One glutamate on this target did double duty. In the starting model, its side chain formed a salt bridge with a nanobody's CDR1 loop, while its backbone hydrogen-bonded to CDR3. Beside it stretched a largely hydrophobic, helical face of the target, a DUF2267 domain-containing protein from Actinomycetota.

Here is the target's sequence: MGVDPSVNTRLYPYLTSLGDKVVAACPGRTADVIAHAIRGALGLPSPDIADLSAAESIVHMIAEQFVIDVHGVTEEQFASLKNHFDEPQIVAMLFRMALTDGLGKLEKVA

And here is the starting nanobody, our binder: QVQLQESGGGLVQAGGSLRLSCAASGSIDRIIIMGWYRQAPGKLRELVAAITSDGSALYADSVKGRFTISRDNAKNTVYLQMNSLKAEDTAVYYCNAILFSRGRLGNYWGQGTQVTVSS

Here is the predicted structure of the unmutated complex.
């Protein structure tokens, strides 16, 4: 569940150490939920995720919006995360979204 | 509209120091994360350091102990103090910010600043 095998393996070890720390900070399986949403939207291989909880569904929705058009994420949508996660967890998930978005877009052009 | 402006890059001898600055301007409601990425020729962009609104910092292992990220909340500015520079630190350094602007989340990048470390 940690490392996505579809990331460019020639360059992947160079990026993995910080990525692994961000994954470790994301609660439960939310790093995989984020990868499913973002990499799926980019047409890249992504983790299988089933039976999303209410909390995970919110994370998935925001991650999907993040990669498609980040300006579509409103304060109200973002605030809904506070019903399920504390601030360090939310920061970790946002950072993971930014990293997953950036790595996925680089993978598509490489 | 939000803009990030990097400064402080340049040519420096190995073992030397540089301080990068990144100022965010425009309609900013609040900043969630600011950070620095770098990209060397022929390589993917990698995260160097990031700092949260609460002041928590994260560093890539390759720069830990040599680089320090800090922020000035009054100026919406983040700094990267780079000490003990090595040739492998040569790259274009990009500022990144995740922030709310006009009630919407945004993911903004600077134009980049070149850091060149000569032996």
């Amino acid at each position: 569940m940690g490392v996505d095998p579809s990331v460019n393996t020639r360059l992947y070890p160079y990026l993995t150490s910080l990525g692994d720390k961000v994954v470790a900070a994301c609660p439960g399986r939310t790093a995989d939920v984020i990868a499913h949403a973002i990499r799926g939207a980019l047409g890249l291989p992504s983790p299988d995720i089933a039976d999303l909880s209410a909390a995970e569904s919110i994370v998935h929705m925001i991650a999907e919006q993040f990669v498609i058009d980040v300006h579509g994420v409103t304060e109200e949508q973002f605030a809904s995360l506070k019903n399920h996660f504390d601030e360090p967890q939310i920061v970790a998930m946002l950072f993971r979204m930014a990293l997953t978005d950036g790595l996925g877009k680089l993978e598509k052009v490489a | 509209q939000v803009q990030l402006q990097e400064s402080g890059g340049g040519l420096v001898q190995a073992g030397g120091s540089l301080r990068l600055s990144c100022a965010a301007s425009g309609s900013i409601d609040r900043i969630i994360i600011m950070g620095w990425y770098r990209q060397a020729p022929g390589k993917l962009r990698e995260l160097v350091a990031a700092i949260t609104s609460d002041g928590s910092a994260l560093y890539a292992d390759s720069v830990k102990g040599r680089f320090t990220i800090s922020r000035d909340n009054a100026k919406n500015t983040v700094y990267l103090q780079m000490n003990s520079l090595k040739a492998e630190d040569t790259a274009v350094y990009y500022c990144n910010a995740i922030l709310f602007s006009r009630g919407r989340l945004g993911n903004y990048w600077g134009q980049g600043t070149q850091v060149t470390v000569s032996s």

Structures and outcomes alike were computed rather than measured, so each change in binding reflects how a structure predictor rated that variant's interface.

## Variant 1: R30Y

With the starting design as the current lead, the first swap was R30Y in CDR1. The arginine had paired with that glutamate, target E75, while lying near the target's like-charged K82. The result was a predicted loss. The variant could not be placed reliably, which suggested that the salt bridge was worth more than relief from K82.

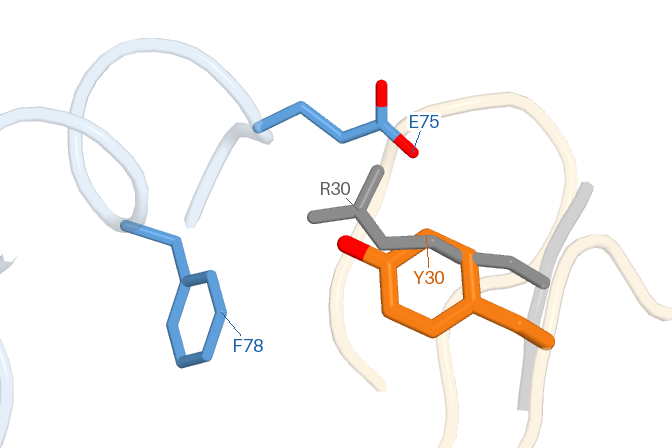
R30Y beside target E75 and F78, with the old side chain gray, the new one orange and target residues blue. Throughout, dashed lines are the polar contacts of just the one model drawn; the text goes by what most predictions agree on, which may be fewer bonds.

## Variant 2: L105A

In CDR3, L105A shortened a leucine that had nestled against target F66, V70 and V73, its backbone hydrogen-bonded to H71 and V73. A large predicted loss followed, with no trustworthy pose. Alanine can make the same backbone bonds, so the missing hydrophobic bulk was the likely cause.

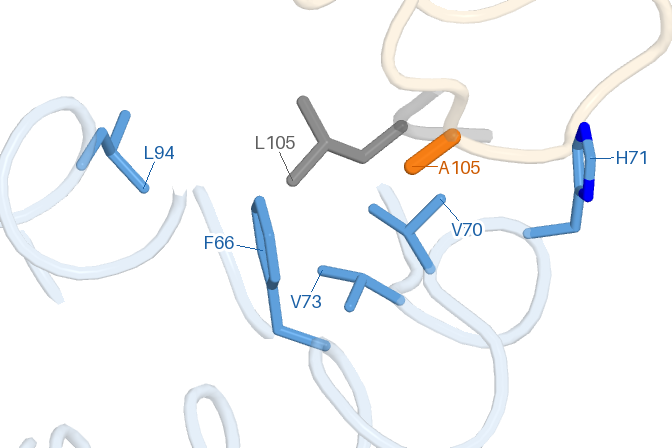
L105A with target F66, V70, H71, V73 and L94.

## Variant 3: F100A

In the same loop, F100A removed a ring that had rested on target T74, E75 and F78. The predicted loss was large, and the binder's position became uncertain. A methyl group presumably could not cover the surface that the ring had buried.

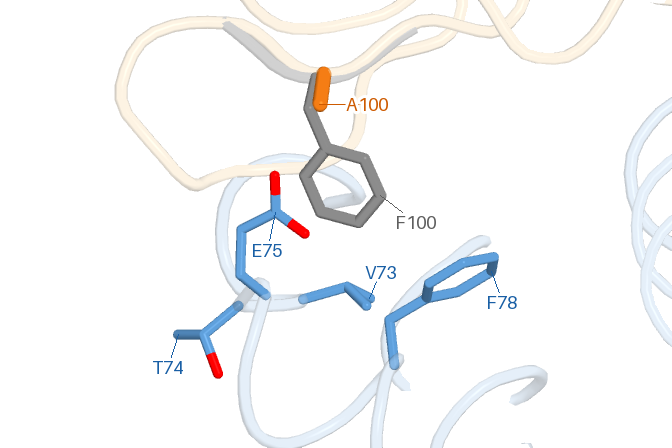
F100A, laid onto the earlier pose, with target V73, T74, E75 and F78.

## Variant 4: G106H

G106H gave a side chain to a CDR3 glycine that had only grazed target V70 and H71. This produced a predicted loss and left no dependable arrangement to inspect. The loop may have needed glycine's small size or its unusual backbone freedom.

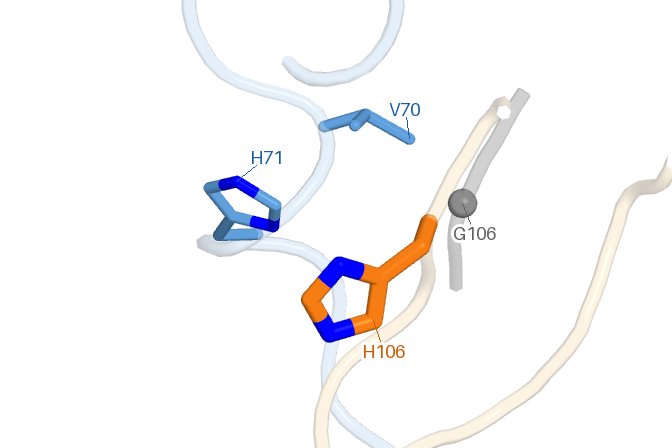
G106H next to target V70 and H71.

## Variant 5: D54Y

Over in CDR2, D54Y replaced an aspartate that had sat close to another negative charge, target E87. It brought a predicted gain, and the variant became the current lead.

The tyrosine hydrogen-bonded to target E87 and lay against E87, P88 and V91. Elsewhere, binder R30 reached target F78 and formed a salt bridge with E87, binder I32 met target V91, and binder N107 left target F66. Trading charge repulsion for a ring that could lie along the helix probably helped.

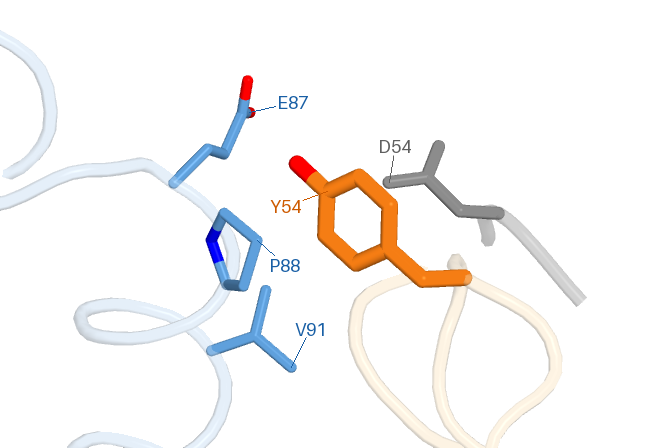
D54Y with target E87, P88 and V91.

## Variant 6: L105P

With Y54 carried forward, L105P changed the leucine that still touched target F66, V70 and V73 and made backbone hydrogen bonds to H71 and V73. The model returned a large predicted loss and no convincing complex. Proline lacks an amide hydrogen and leucine's reach, so it could have disrupted both backbone pairing and packing.

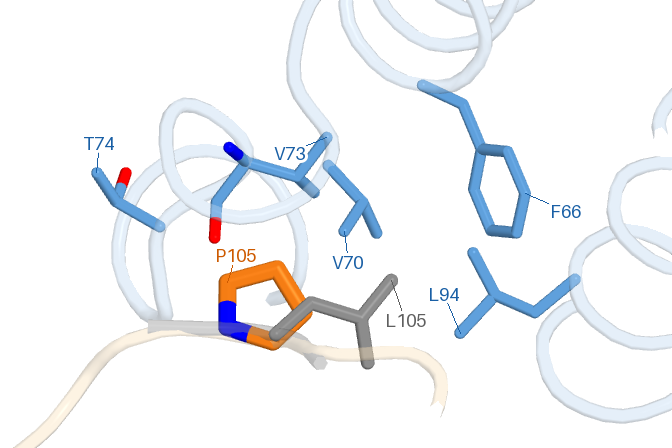
L105P, laid onto the earlier pose, with target F66, V70, V73, T74 and L94.

## Variant 7: I32K

I32K put a lysine into CDR1, where isoleucine had contacted target F78, V91 and L94. The outcome was a predicted loss.

The lysine kept L94 and formed a salt bridge with target E87, but gave up F78 and V91. Binder R30 lost its own contacts with F78 and E87, and binder F100 slipped off target T74. The new salt bridge apparently just displaced an existing one, at the cost of hydrophobic packing.

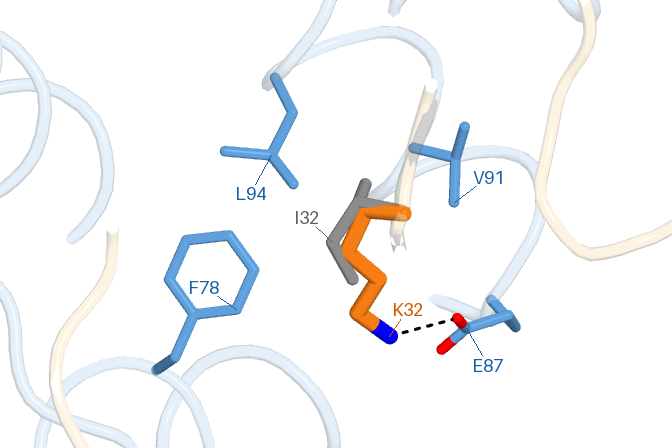
I32K among target F78, E87, V91 and L94.

## Variant 8: L105W

L105W placed the largest aromatic side chain where leucine had fitted against target F66, V70 and V73. A large predicted loss resulted, without a reliable binding pose. Taken with alanine and proline, tryptophan suggested that this patch selected for leucine's size and shape as well as for hydrophobicity.

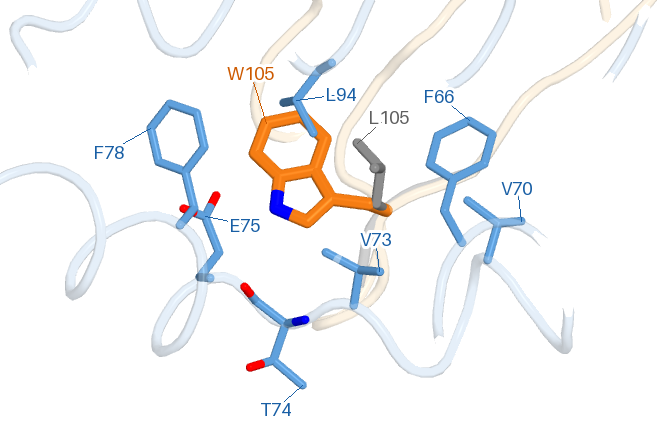
L105W, laid onto the earlier pose, with target F66, V70, V73, T74, E75, F78 and L94.

## Variant 9: Y54N

Y54N substituted a small, neutral amide for the tyrosine that had bonded to target E87 and covered P88 and V91. The swap ended in a large predicted loss.

Asparagine made no lasting contact with the target. Binder R30 also lost its bridge to E87, and binder I32 lost V91. Removing the original negative charge therefore seemed insufficient, and the ring itself probably mattered.

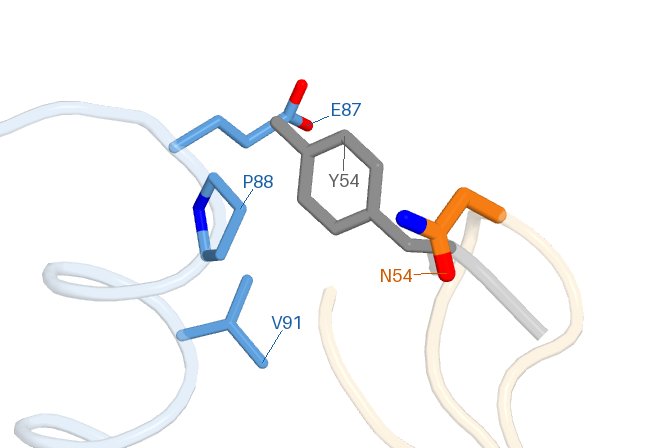
Y54N facing target E87, P88 and V91.

## Variant 10: L58I

L58I moved the branch point of a CDR2 side chain that had touched target L18, K21 and F95. A predicted gain made this the current lead, now carrying D54Y/L58I. Of those partners, the isoleucine retained only F95, so the contacts did not explain the improvement.

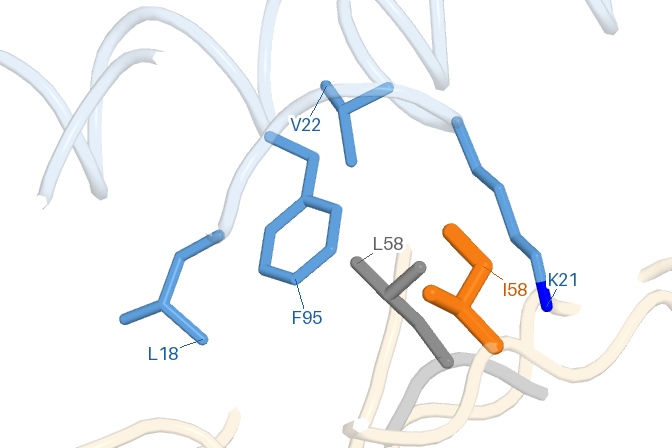
L58I with target L18, K21, V22 and F95.

## Variant 11: Y108F

Y108F took the hydroxyl off a CDR3 tyrosine that had leaned on target H71. It registered as a predicted loss. The phenylalanine only brushed H71, and the backbone of binder L105 lost its hydrogen bond to that histidine. The hydroxyl may have helped keep the loop and the histidine aligned.

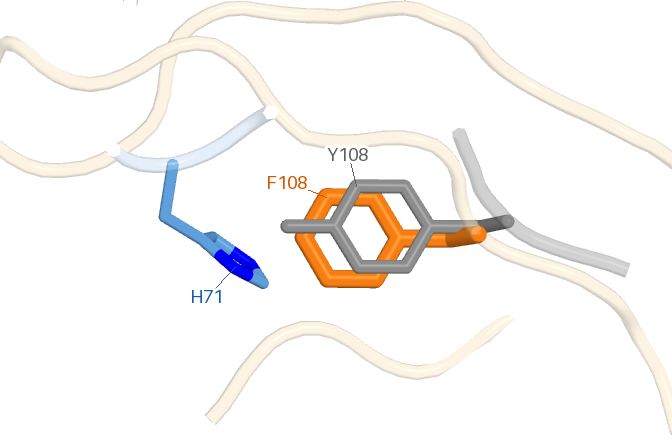
Y108F beside target H71.

## Variant 12: R30Y

R30Y came up again, in a lead where the arginine bridged to target E75 and E87 and lay against F78, still near K82. This time the predicted loss was large. No pose could be trusted, but the steeper penalty was consistent with the arginine now having more interactions to lose.

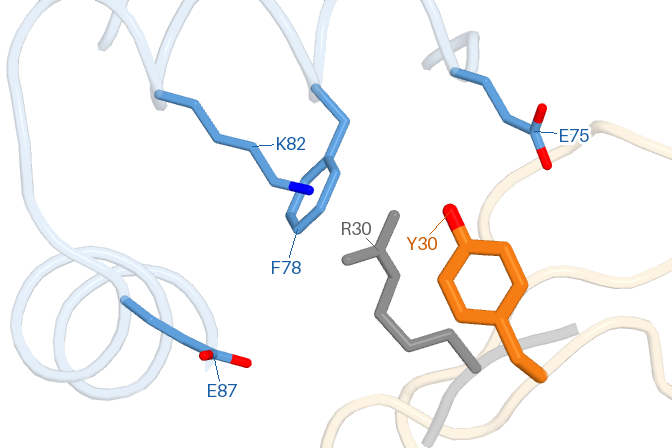
R30Y with target E75, F78, K82 and E87.

## Variant 13: Y54N

Y54N was also repeated, now alongside I58, removing the tyrosine from target E87, P88 and V91. Once more there was a large predicted loss.

Asparagine found no stable partner, binder R30 let go of target F78 and E87, and binder I32 left V91. An added backbone hydrogen bond between binder L105 and target H71 did not compensate. The tyrosine appeared to support the neighbouring CDR1 contacts as well as making its own.

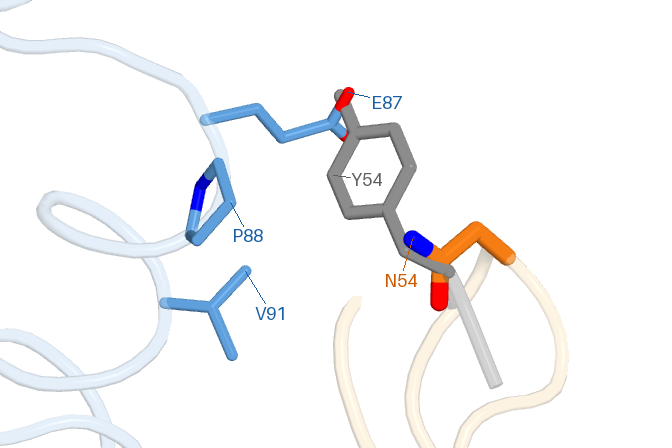
Y54N in the I58 background, with target E87, P88 and V91.

## Variant 14: G106S

G106S put serine in place of the glycine that had skimmed target V70 and H71. The variant suffered a large predicted loss, and its docking was unresolved. Since both histidine and the much smaller serine had hurt, this position probably required a glycine-specific backbone shape or had no room for a side chain.

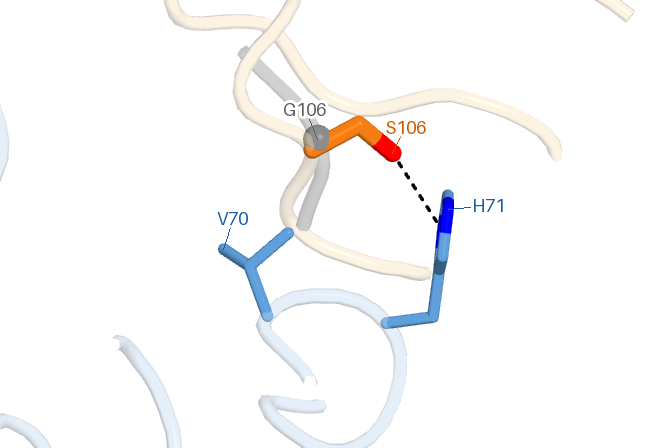
G106S next to target V70 and H71.

## Variant 15: R30I

R30I introduced a branched hydrophobic residue where arginine had paired with target E75 and E87 and touched F78. That meant a large predicted loss.

The isoleucine settled against target F78, E87, I90 and V91, but the salt bridges vanished and the nanobody shifted. Binder I32 lost target F78, and binder F100 lost target T74. As with tyrosine, the likely problem was losing a charge that held the binder in register.

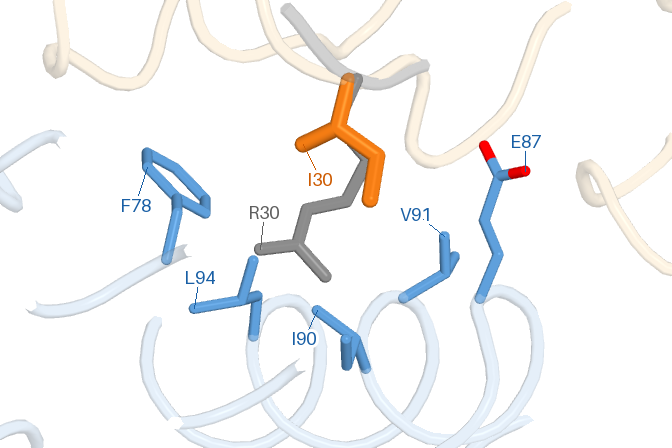
R30I, with the old binder laid onto the new pose, near target F78, E87, I90, V91 and L94.

## Variant 16: I98L

At the base of CDR3, I98L reshaped an isoleucine that touched target A98 in the current lead. The predicted gain was large, and the swap was kept.

Leucine instead reached target F66 and L94, perhaps fitting the hydrophobic surface better because it branches farther from the backbone. Meanwhile, binder R30 and Y54 both lost their contacts with target E87, suggesting that those interactions were dispensable here.

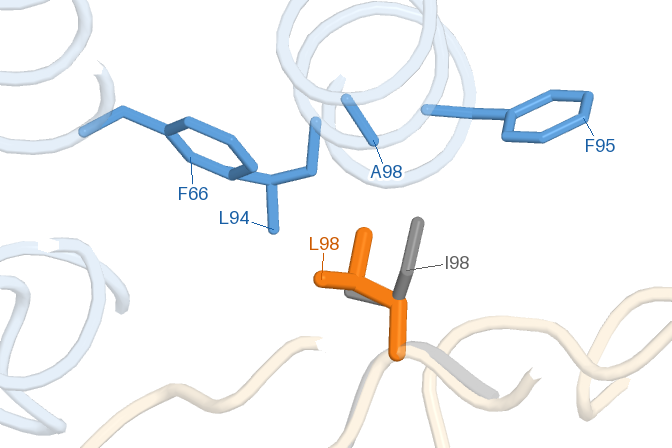
I98L with target F66, L94, F95 and A98.

## What this target wanted

The best design was variant 16, carrying D54Y/L58I/I98L, with a confidently modelled interface and a large predicted gain over the start.

Its sequence was: QVQLQESGGGLVQAGGSLRLSCAASGSIDRIIIMGWYRQAPGKLRELVAAITSYGSAIYADSVKGRFTISRDNAKNTVYLQMNSLKAEDTAVYYCNALLFSRGRLGNYWGQGTQVTVSS

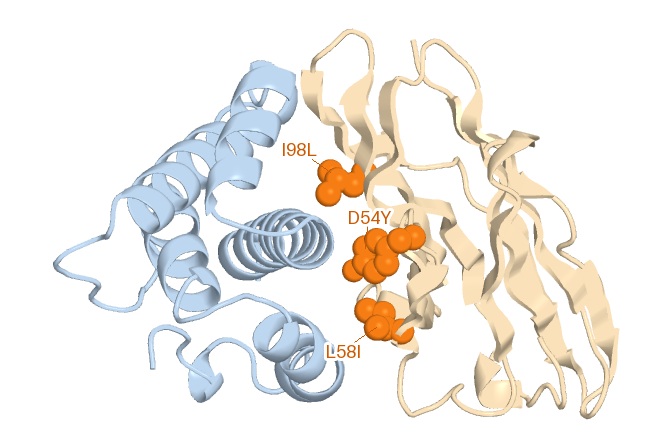
The whole final complex, with the target pale blue, the binder pale orange and the D54Y/L58I/I98L side chains as orange spheres.

So what did the predictions favor? In CDR3, they favored well-fitted hydrophobic side chains: L98 against target F66 and L94, F100 over target T74, E75 and F78, and L105 against target F66, V70 and V73. That loop also paired its backbone with target V73 and E75, and did best with glycine at 106 and tyrosine at 108.

In CDR1, they favored a positive R30 facing target E75 and a nonpolar I32 against target F78, V91 and L94. In CDR2, they preferred an aromatic Y54 over target P88 and V91, and I58, which touched target L18 and F95 in the final model.

They argued against shrinking the anchors at binder positions 54, 100 and 105, putting proline or tryptophan at 105, adding a side chain at 106, or dropping the hydroxyl at 108. They also disfavored trading charge for packing at 30, or packing for charge at 32, where the new contacts came at the expense of existing ones.